Reading a nanobody's interface with quinol monooxygenase YgiN

The starting design is a 116-residue nanobody that sits against strands, helices and a loop of its target, quinol monooxygenase YgiN from Chitinophagaceae. All structures and binding outcomes here come from computation, and none has been measured.

Target sequence (possibly one domain of the protein): MKKVLVRYKVKADKVTENETLVKEVYKQLNENKIDGFHYCTFKLGDGVSFVHIAFADTEEANTAFSNLPAFKNFQANIKDRCEELPVASPVTIIGSSDFQVI

Starting nanobody: QVQLQESGGGLVQAGGSLRLSCAASGNTSGINIMGWYRQAPGKEREFVAGILDGKPNYADSVKGRFTISRDNAKNTVYLQMNSLKPEDTAVYYCAALDLGLWDQYWGQGTQVTVSS

In silico complex, binder last:
């Protein structure tokens, strides 16, 4: 089971590109739901930092996510978009509730 | 799969230096970012430094004192720790982040103790 929180900072002129790539990932996830995979992405208040939360209940769910064409496109040049490289943080789930936000 | 083995920890006086090493073995073809985290007693594990393709990234608390480097031919990452302070005392963990999976591998940790 995977539980990861990843934070990175993008170059100011790459923010729109990063958001477009992220939105395409969510388009594919919403069209082809992956059982046992939970994913959320935030842009922080500074307008340039992003946080991704990814939980995978099974290895099959993790593999299905990693093989999404949109996720591969998002990752392909992430190092060149970043002002600060991705950093993973250890996390423990303390709680959750229904999450219906648009 | 991927195994990470740290070395170089130990006891050192404040103001001193240590160099940590971490060797990666197994299937390393998917590893993108290598780095270091640390955990002091009673605290959360925190990021120290990471490196990708020669580009380093540091926590503010260690900038100017610690230097990360990587030997790609040996799949080994190094942390040169200078001007050590008692607050640097922690277990230091090597880490590897696979960007293709959004997944992280950990070493077993090595103790660094800085005496005043």
């Amino acid at each position: 089971m995977k539980k990861v929180l990843v934070r990175y900072k993008v170059k100011a002129d790459k923010v729109t590109e990063n958001e477009t790539l992220v939105k395409e990932v969510y388009k594919q996830l919403n069209e082809n739901k992956i059982d046992g995979f939970h994913y959320c992405t935030f842009k922080l208040g500074d307008g340039v930092s992003f946080v991704h939360i990814a939980f995978a209940d099974t290895e099959e769910a993790n593999t299905a996510f990693s093989n999404l064409p949109a996720f591969k496109n998002f990752q392909a040049n992430i190092k060149d978009r970043c002002e600060e490289l991705p950093v993973a943080s250890p996390v423990t789930i303390i709680g959750s509730s229904d999450f219906q936000v648009i | 799969q991927v195994q990470l083995q740290e070395s170089g920890g130990g006891l050192v006086q404040a103001g001193g230096s240590l160099r940590l090493s971490c060797a990666a073995s197994g299937n390393t073809s998917g590893i993108n970012i290598m780095g270091w985290y640390r955990q002091a007693p009673g605290k959360e594990r925190e990021f120290v430094a990471g490196i990708l393709d020669g580009k380093p990234n540091y926590a503010d608390s260690v900038k100017g004192r610690f230097t990360i480097s990587r030997d790609n031919a040996k799949n080994t990452v190094y942390l040169q720790m200078n001007s050590l302070k008692p607050e640097d005392t922690a277990v230091y963990y090597c880490a590897a982040l696979d960007l293709g999976l959004w997944d992280q591998y950990w070493g077993q940790g090595t103790q660094v103790t800085v005496s005043s």

Numbering runs sequentially along each chain, without an antibody scheme. The nanobody's CDR3 places Trp102 among the target's Val6, Tyr39, Phe71 and Phe74. Its CDR2 meets target Lys79, Cys82 and Leu85, while framework residues Tyr37, Phe47 and Trp106 lie along target Val87, Ala88 and Pro90. Each round makes swaps in the nanobody and compares the result with the parent, the best design so far.

Q: Round 1 makes Leu101Gly in CDR3. True or false: predicted binding changes very little.

A: False; predicted binding improves, and this becomes the parent. Leucine and glycine both hydrogen-bond to target Lys2 through their backbone, so the side chain appears dispensable. Binder Asp103 gains a hydrogen bond to target Asn62, perhaps because glycine's flexibility lets the loop settle closer.

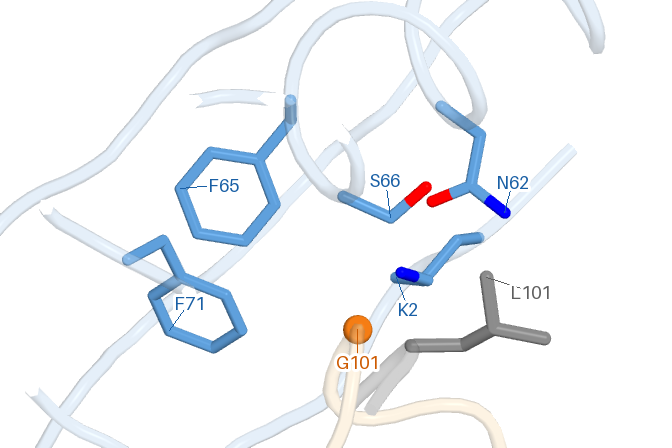
Leu101Gly near target Lys2, Asn62 and Ser66, with the old side chain gray, the new one orange and target residues blue. These views use one predicted model apiece and draw its polar contacts as dashes; the text counts only contacts that most of the models share.

Q: Round 2 makes Gln104Leu in CDR3. Can the variant out-bind the parent in the model?

A: No, it is predicted to tie, and the parent stays. Glutamine only grazes target Ala88, while leucine rests against Ala88 and Pro90. A nonpolar side chain suits that surface, but the added contact brings no clear benefit.

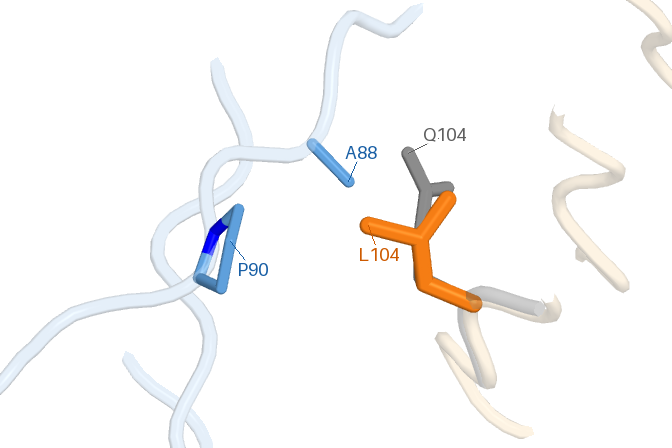
Gln104Leu beside target Ala88 and Pro90.

Q: Round 3 makes Thr28Ile in CDR1, Lys55Arg in CDR2 and Leu99Phe in CDR3. Are they worth keeping for binding?

A: Yes, predicted binding improves, and all three carry forward. Arg55 keeps lysine's contact with target Leu85 and hydrogen bond to the Cys82 backbone, and its branched tip also bonds to the Lys79 backbone. The larger Phe99 extends leucine's packing from target Pro86 to Ile78. Neither residue at 28 steadily touches the target. Nearby contacts shift too: binder Gly100 and Gln104 gain hydrogen bonds to target Ser66 and Ala88, while binder Tyr37 stops packing against Ala88. No single swap can take the credit.

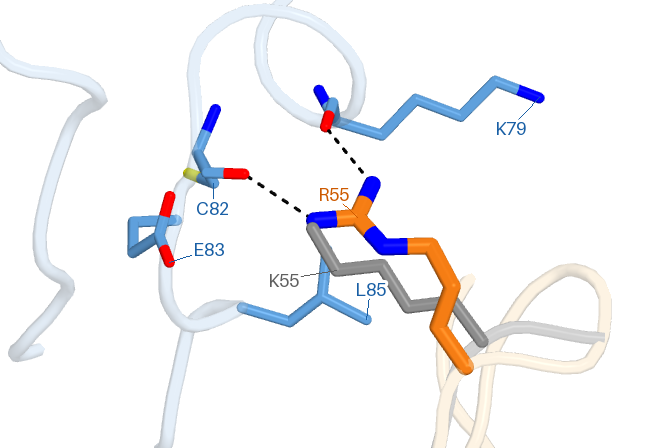
Lys55Arg with target Lys79, Cys82, Glu83 and Leu85.

Q: Round 4 makes Leu52Ile and Asn57Phe in CDR2, with Gly100Tyr in CDR3. Is the result a stronger or weaker predicted binder?

A: Much weaker in the model, so the parent stays. In the parent, Leu52 lies against target Lys79 and Leu85, Asn57 brushes Leu85 and Val87, and the Gly100 backbone bonds to Ser66. The variant has no reliable placement from which to read new contacts. Added bulk or altered branching could be responsible.

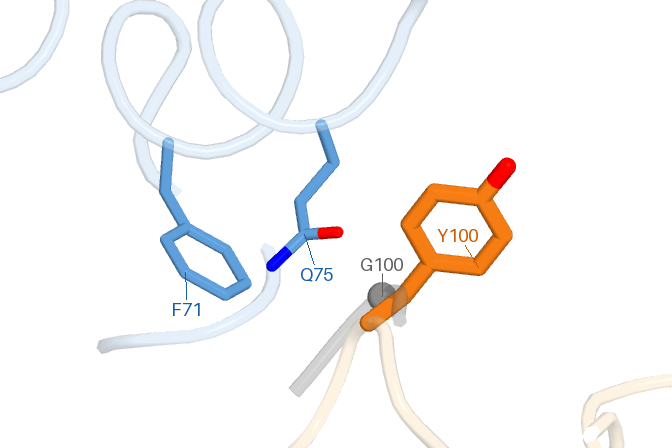
Gly100Tyr near target Phe71 and Gln75.

Q: Round 5 makes Asp53Arg in CDR2 and Trp102Val in CDR3. True or false: predicted binding changes very little.

A: False; predicted binding deteriorates sharply, and both are dropped. Asp53 forms a salt bridge with target Lys79, while Trp102 fills a largely aromatic pocket and hydrogen-bonds to target Tyr39. The variant's position is uncertain, but arginine would bring like charges together, and valine could neither fill the pocket nor make that bond.

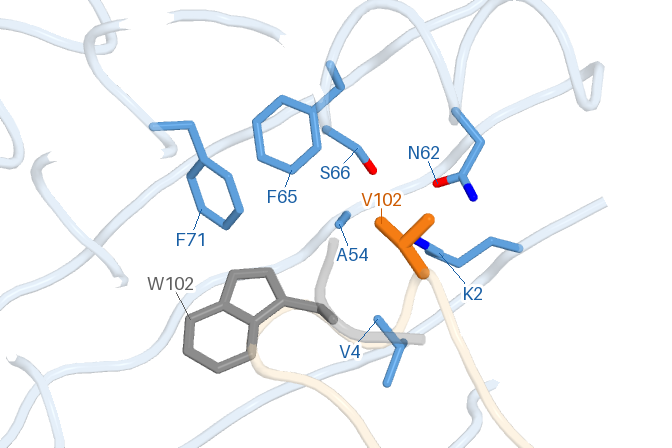
Trp102Val, overlaid on the parent's pose, near target Val4, Ala54, Phe65 and Phe71.

Q: Round 6 makes Asn57Trp in CDR2 and Leu97Tyr in CDR3. Can the variant out-bind the parent in the model?

A: No, its predicted binding falls far short, and the parent stays. Asn57 lightly touches target Leu85 and Val87, and Leu97 sits against Ala88. No convincing complex emerges with the replacements. Large rings may crowd this surface, though either swap could be the cause.

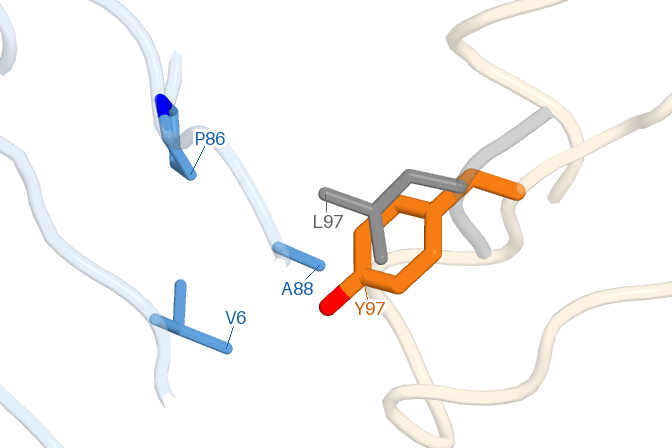
Leu97Tyr near target Val6, Pro86 and Ala88.

Q: Round 7 makes Leu52Tyr in CDR2 and Gln104Phe in CDR3. Are they worth keeping for binding?

A: No, predicted binding declines steeply. Tyr52 touches target Lys79 and Leu85, as leucine does. Phe104 still meets target Ala88 but cannot make glutamine's hydrogen bond to its backbone. These small contact changes hardly explain so large a drop.

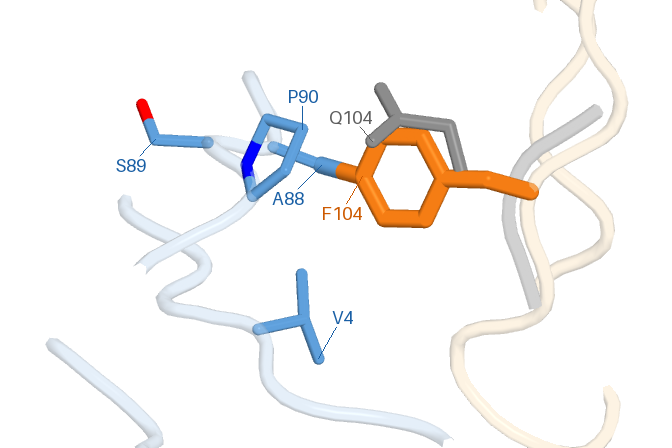
Gln104Phe with target Val4, Ala88, Ser89 and Pro90.

Q: Round 8 makes Asn32Asp in CDR1 and Gln104Leu in CDR3. Is the result a stronger or weaker predicted binder?

A: Stronger in the model, and this becomes the parent. Position 32 has no steady target contact before or after. Leu104 gives up the hydrogen bond to target Ala88 but stays packed against it, and binder Tyr37 regains its own packing there. Losing that bond is thus tolerable, so it is unlikely to explain round 7 alone. Gln104Leu only tied in round 2, so the gain may depend on Asp32 or on the round 3 swaps.

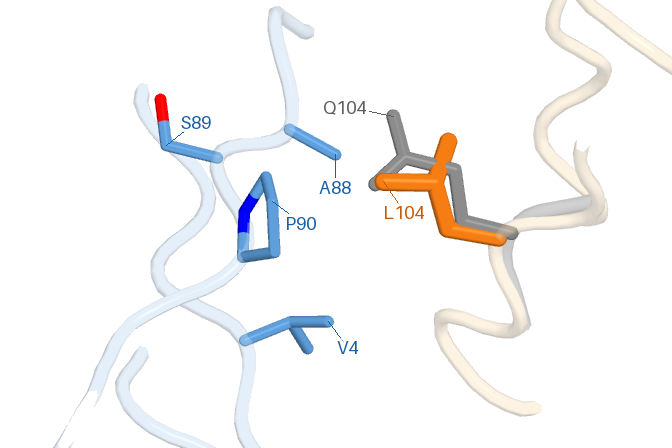
Gln104Leu with target Val4, Ala88, Ser89 and Pro90.

Q: Round 9 makes Asp53Ala and Asn57Val in CDR2, with Leu104Tyr in CDR3. True or false: predicted binding changes very little.

A: False; predicted binding is far worse, and the parent stays. The model cannot place the variant with confidence. Alanine lacks the charge that pairs Asp53 with target Lys79, valine replaces a light touch on Leu85 and Val87, and tyrosine adds bulk where Leu104 meets Ala88. Their separate effects are unknown.

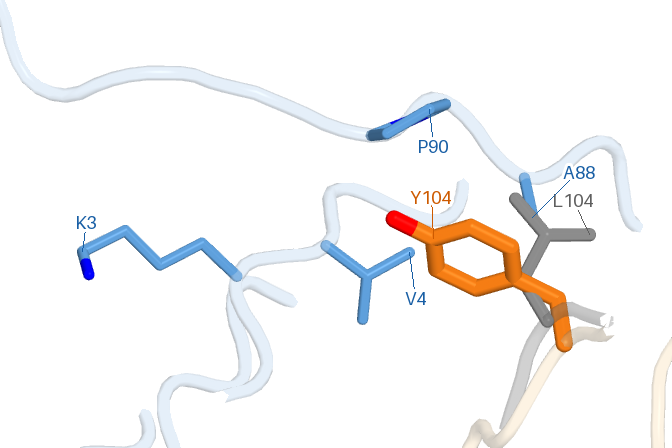
Leu104Tyr near target Lys3, Val4, Ala88 and Pro90.

Q: Round 10 makes Leu52Lys in CDR2. Can the variant out-bind the parent in the model?

A: No, it is predicted to fall well short and is dropped. Lysine still touches target Lys79 but loses leucine's contact with Leu85. Binder Leu97 gains contact with target Pro86 without making up the loss. This lone swap suggests that a positive charge beside Lys79 is a poor substitute for nonpolar packing.

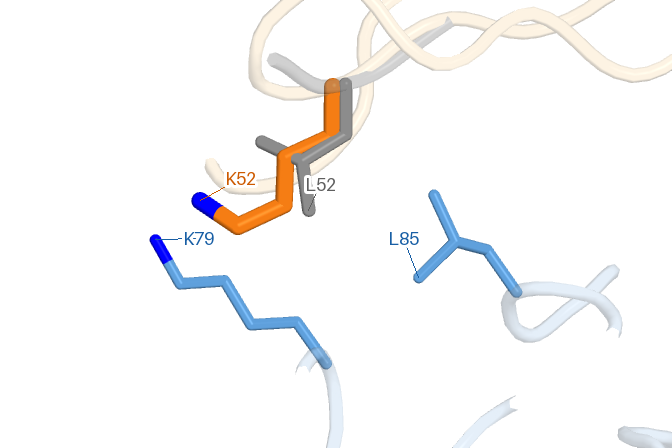
Leu52Lys beside target Lys79 and Leu85.

Q: Round 11 makes Asp103Glu in CDR3. Is it worth keeping for binding?

A: Not especially; predicted binding barely changes, and Asp103 stays. Both acids form a salt bridge with target Lys2 and a hydrogen bond to Asn62. The site seems to accept the longer chain, although binder Gly100 loses its bond to target Ser66.

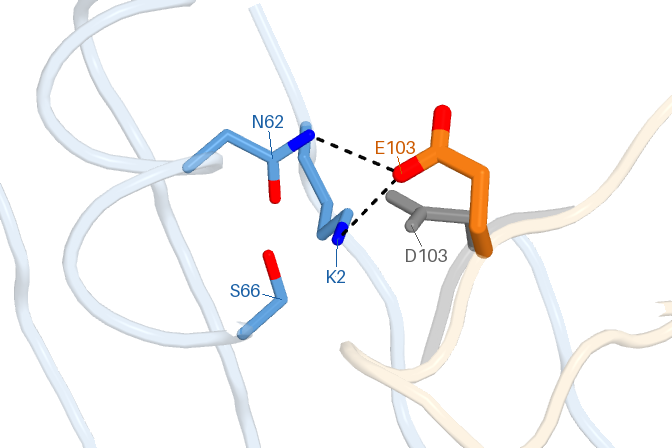
Asp103Glu with target Lys2, Asn62 and Ser66.

Q: Round 12 makes Arg55Lys in CDR2 and Asp103Asn in CDR3. Is the result a stronger or weaker predicted binder?

A: Weaker in the model, so both are dropped. Lys55 still touches target Leu85 and bonds to the Cys82 backbone, but trades the Lys79 backbone for that of Glu83. Neutral Asn103 hydrogen-bonds to target Lys2 and Asn62, giving up the salt bridge. Either change could contribute.

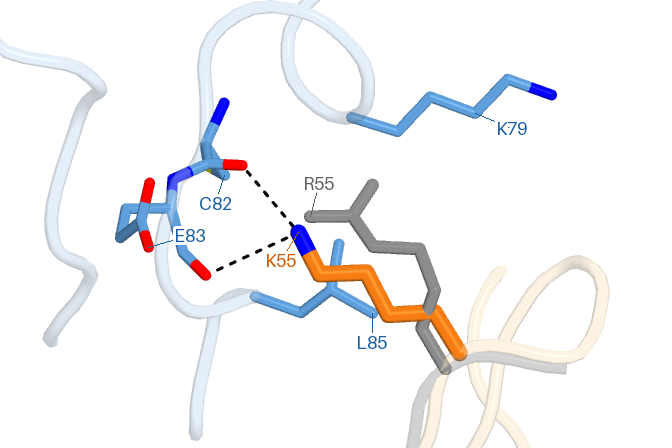
Arg55Lys with target Lys79, Cys82, Glu83 and Leu85.

Q: Round 13 makes Ile33Phe in CDR1 and Phe99Asn in CDR3. True or false: predicted binding changes very little.

A: False; predicted binding deteriorates greatly, and the parent stays. Ile33 and Phe99 both rest on target Pro86, with Phe99 also reaching Ile78. The variant finds no dependable fit. Plausibly a ring crowds position 33, or polar asparagine covers this greasy patch poorly.

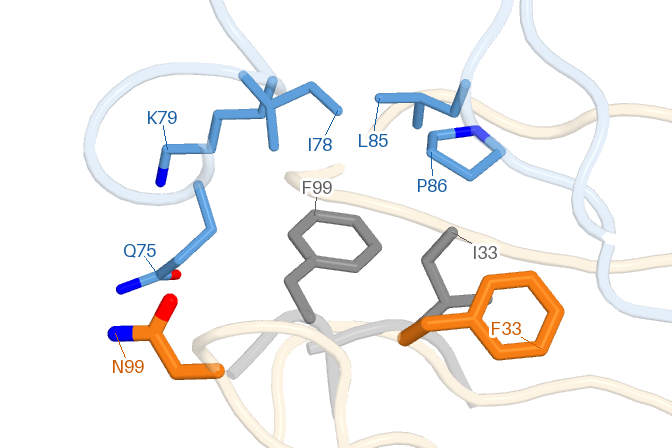
Phe99Asn and Ile33Phe, overlaid on the parent's pose, near target Ile78, Leu85 and Pro86.

Q: Round 14 makes Gly100Asn and Asp103Asn, both in CDR3. Can the variant out-bind the parent in the model?

A: No, the prediction is a tie, and the parent stays. Where glycine bonds to target Ser66 through its own backbone, Asn100 bonds to the Ser66 backbone and lies against Ser66 and Gln75. Asn103 again replaces the Lys2 salt bridge with a hydrogen bond, and binder Trp102 gains contact with target Tyr8. This hints that Arg55Lys was the costlier swap in round 12, though Asn100 could be offsetting a loss here.

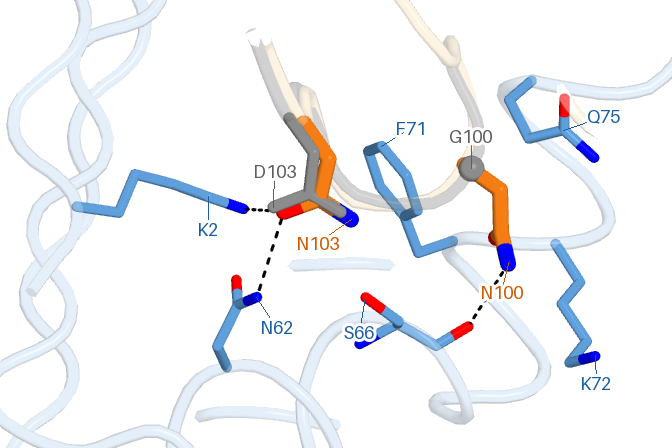
Gly100Asn and Asp103Asn with target Lys2, Asn62, Ser66 and Gln75.

Q: Round 15 makes Ile33Leu in CDR1 and Arg55Met in CDR2. Are they worth keeping for binding?

A: No, predicted binding declines heavily. Position 33 shifts from target Pro86 to Leu85. Met55 keeps arginine's contact with Leu85 but cannot donate hydrogen bonds to the Lys79 and Cys82 backbones. Both losses may matter, and extra packing of binder Asp53 against Lys79 does not offset them.

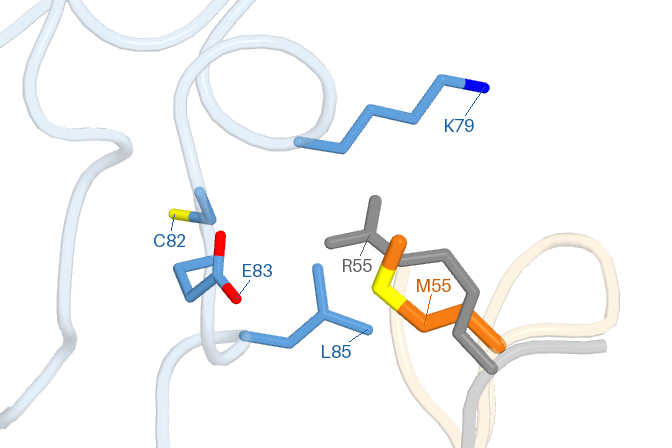
Arg55Met with target Lys79, Cys82, Glu83 and Leu85.

Q: Round 16 makes Gly101Pro and Leu104Phe, both in CDR3. Is the result a stronger or weaker predicted binder?

A: Far weaker in the model, so the parent stays. Pro101 keeps the backbone bond to target Lys2 and adds contact with Ser66, while Phe104 spreads from Ala88 to Val4, Ser89 and Pro90. However, binder Gly100 loses its bond to Ser66, and Trp102 no longer packs against target Tyr39. A stiff proline or a bulky ring may be displacing the loop, despite the added contacts.

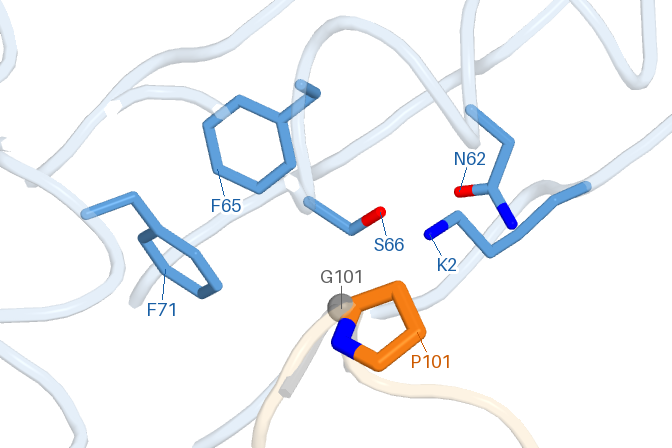
Gly101Pro near target Lys2, Asn62, Phe65 and Ser66.

Q: Round 17 makes Asp53Phe in CDR2, with Leu97Phe and Leu104Tyr in CDR3. True or false: predicted binding changes very little.

A: False; predicted binding falls sharply, and all three are dropped. The variant's placement is too uncertain to describe. Phenylalanine cannot preserve Asp53's salt bridge with target Lys79, and rings may be too large where Leu97 and Leu104 meet Ala88.

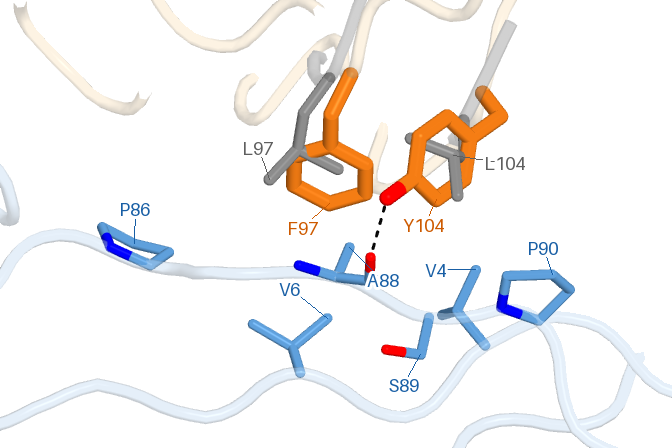
Leu104Tyr and Leu97Phe near target Val4, Pro86, Ala88 and Pro90.

Q: Round 18 makes Asp53Gln and Arg55Tyr, both in CDR2. Can the variant out-bind the parent in the model?

A: No, its predicted binding falls far short, and the parent stays. Gln53 touches and hydrogen-bonds to target Lys79 but has no charge for a salt bridge. Tyr55 loses arginine's bonds to the Lys79 and Cys82 backbones and only skims Leu85. Weakening these neighboring polar links together probably loosens CDR2.

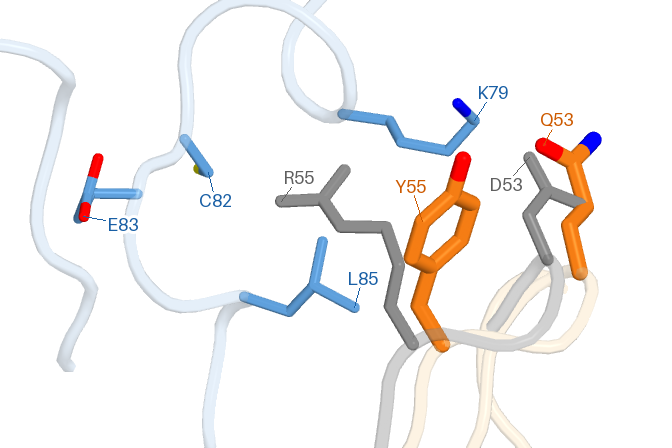
Arg55Tyr and Asp53Gln with target Lys79, Cys82, Glu83 and Leu85.

The best design overall comes from round 8 and carries Thr28Ile, Asn32Asp, Lys55Arg, Leu99Phe, Leu101Gly and Gln104Leu. It is predicted to bind far better than the start, with a confidently modelled interface.

Final nanobody: QVQLQESGGGLVQAGGSLRLSCAASGNISGIDIMGWYRQAPGKEREFVAGILDGRPNYADSVKGRFTISRDNAKNTVYLQMNSLKPEDTAVYYCAALDFGGWDLYWGQGTQVTVSS

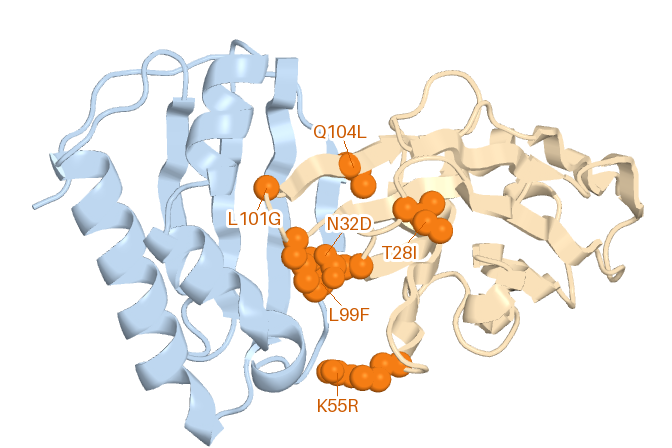
The whole final complex, with the target pale blue, the binder pale orange and side chains that differ from the start as orange spheres.

Against this target, the predictions favor a binder with tryptophan at 102, filling the pocket of target Val6, Tyr39, Phe65, Phe71, Phe74, Ile78 and Pro86 and bonding to Tyr39. Beside it, they favor a flexible glycine at 101 and a hydrogen-bonding residue at 103 facing target Lys2 and Asn62, where aspartate and glutamate perform alike. In CDR2, they favor nonpolar Leu52 against target Leu85, acidic Asp53 opposite Lys79, and Arg55 donating hydrogen bonds to the target backbone. Binder Ile33 and Phe99 cover target Pro86, while Leu97, Leu104 and framework Tyr37, Phe47 and Trp106 supply nonpolar contact along Val87, Ala88 and Pro90.

The clearest thing to avoid is lysine at 52. The predictions also disfavor designs that remove the acid at 53, replace Arg55, shrink Trp102, put proline at 101, or add aromatic rings at 33, 52, 57, 97, 100 or 104, though those swaps come only in combinations and their individual costs remain uncertain.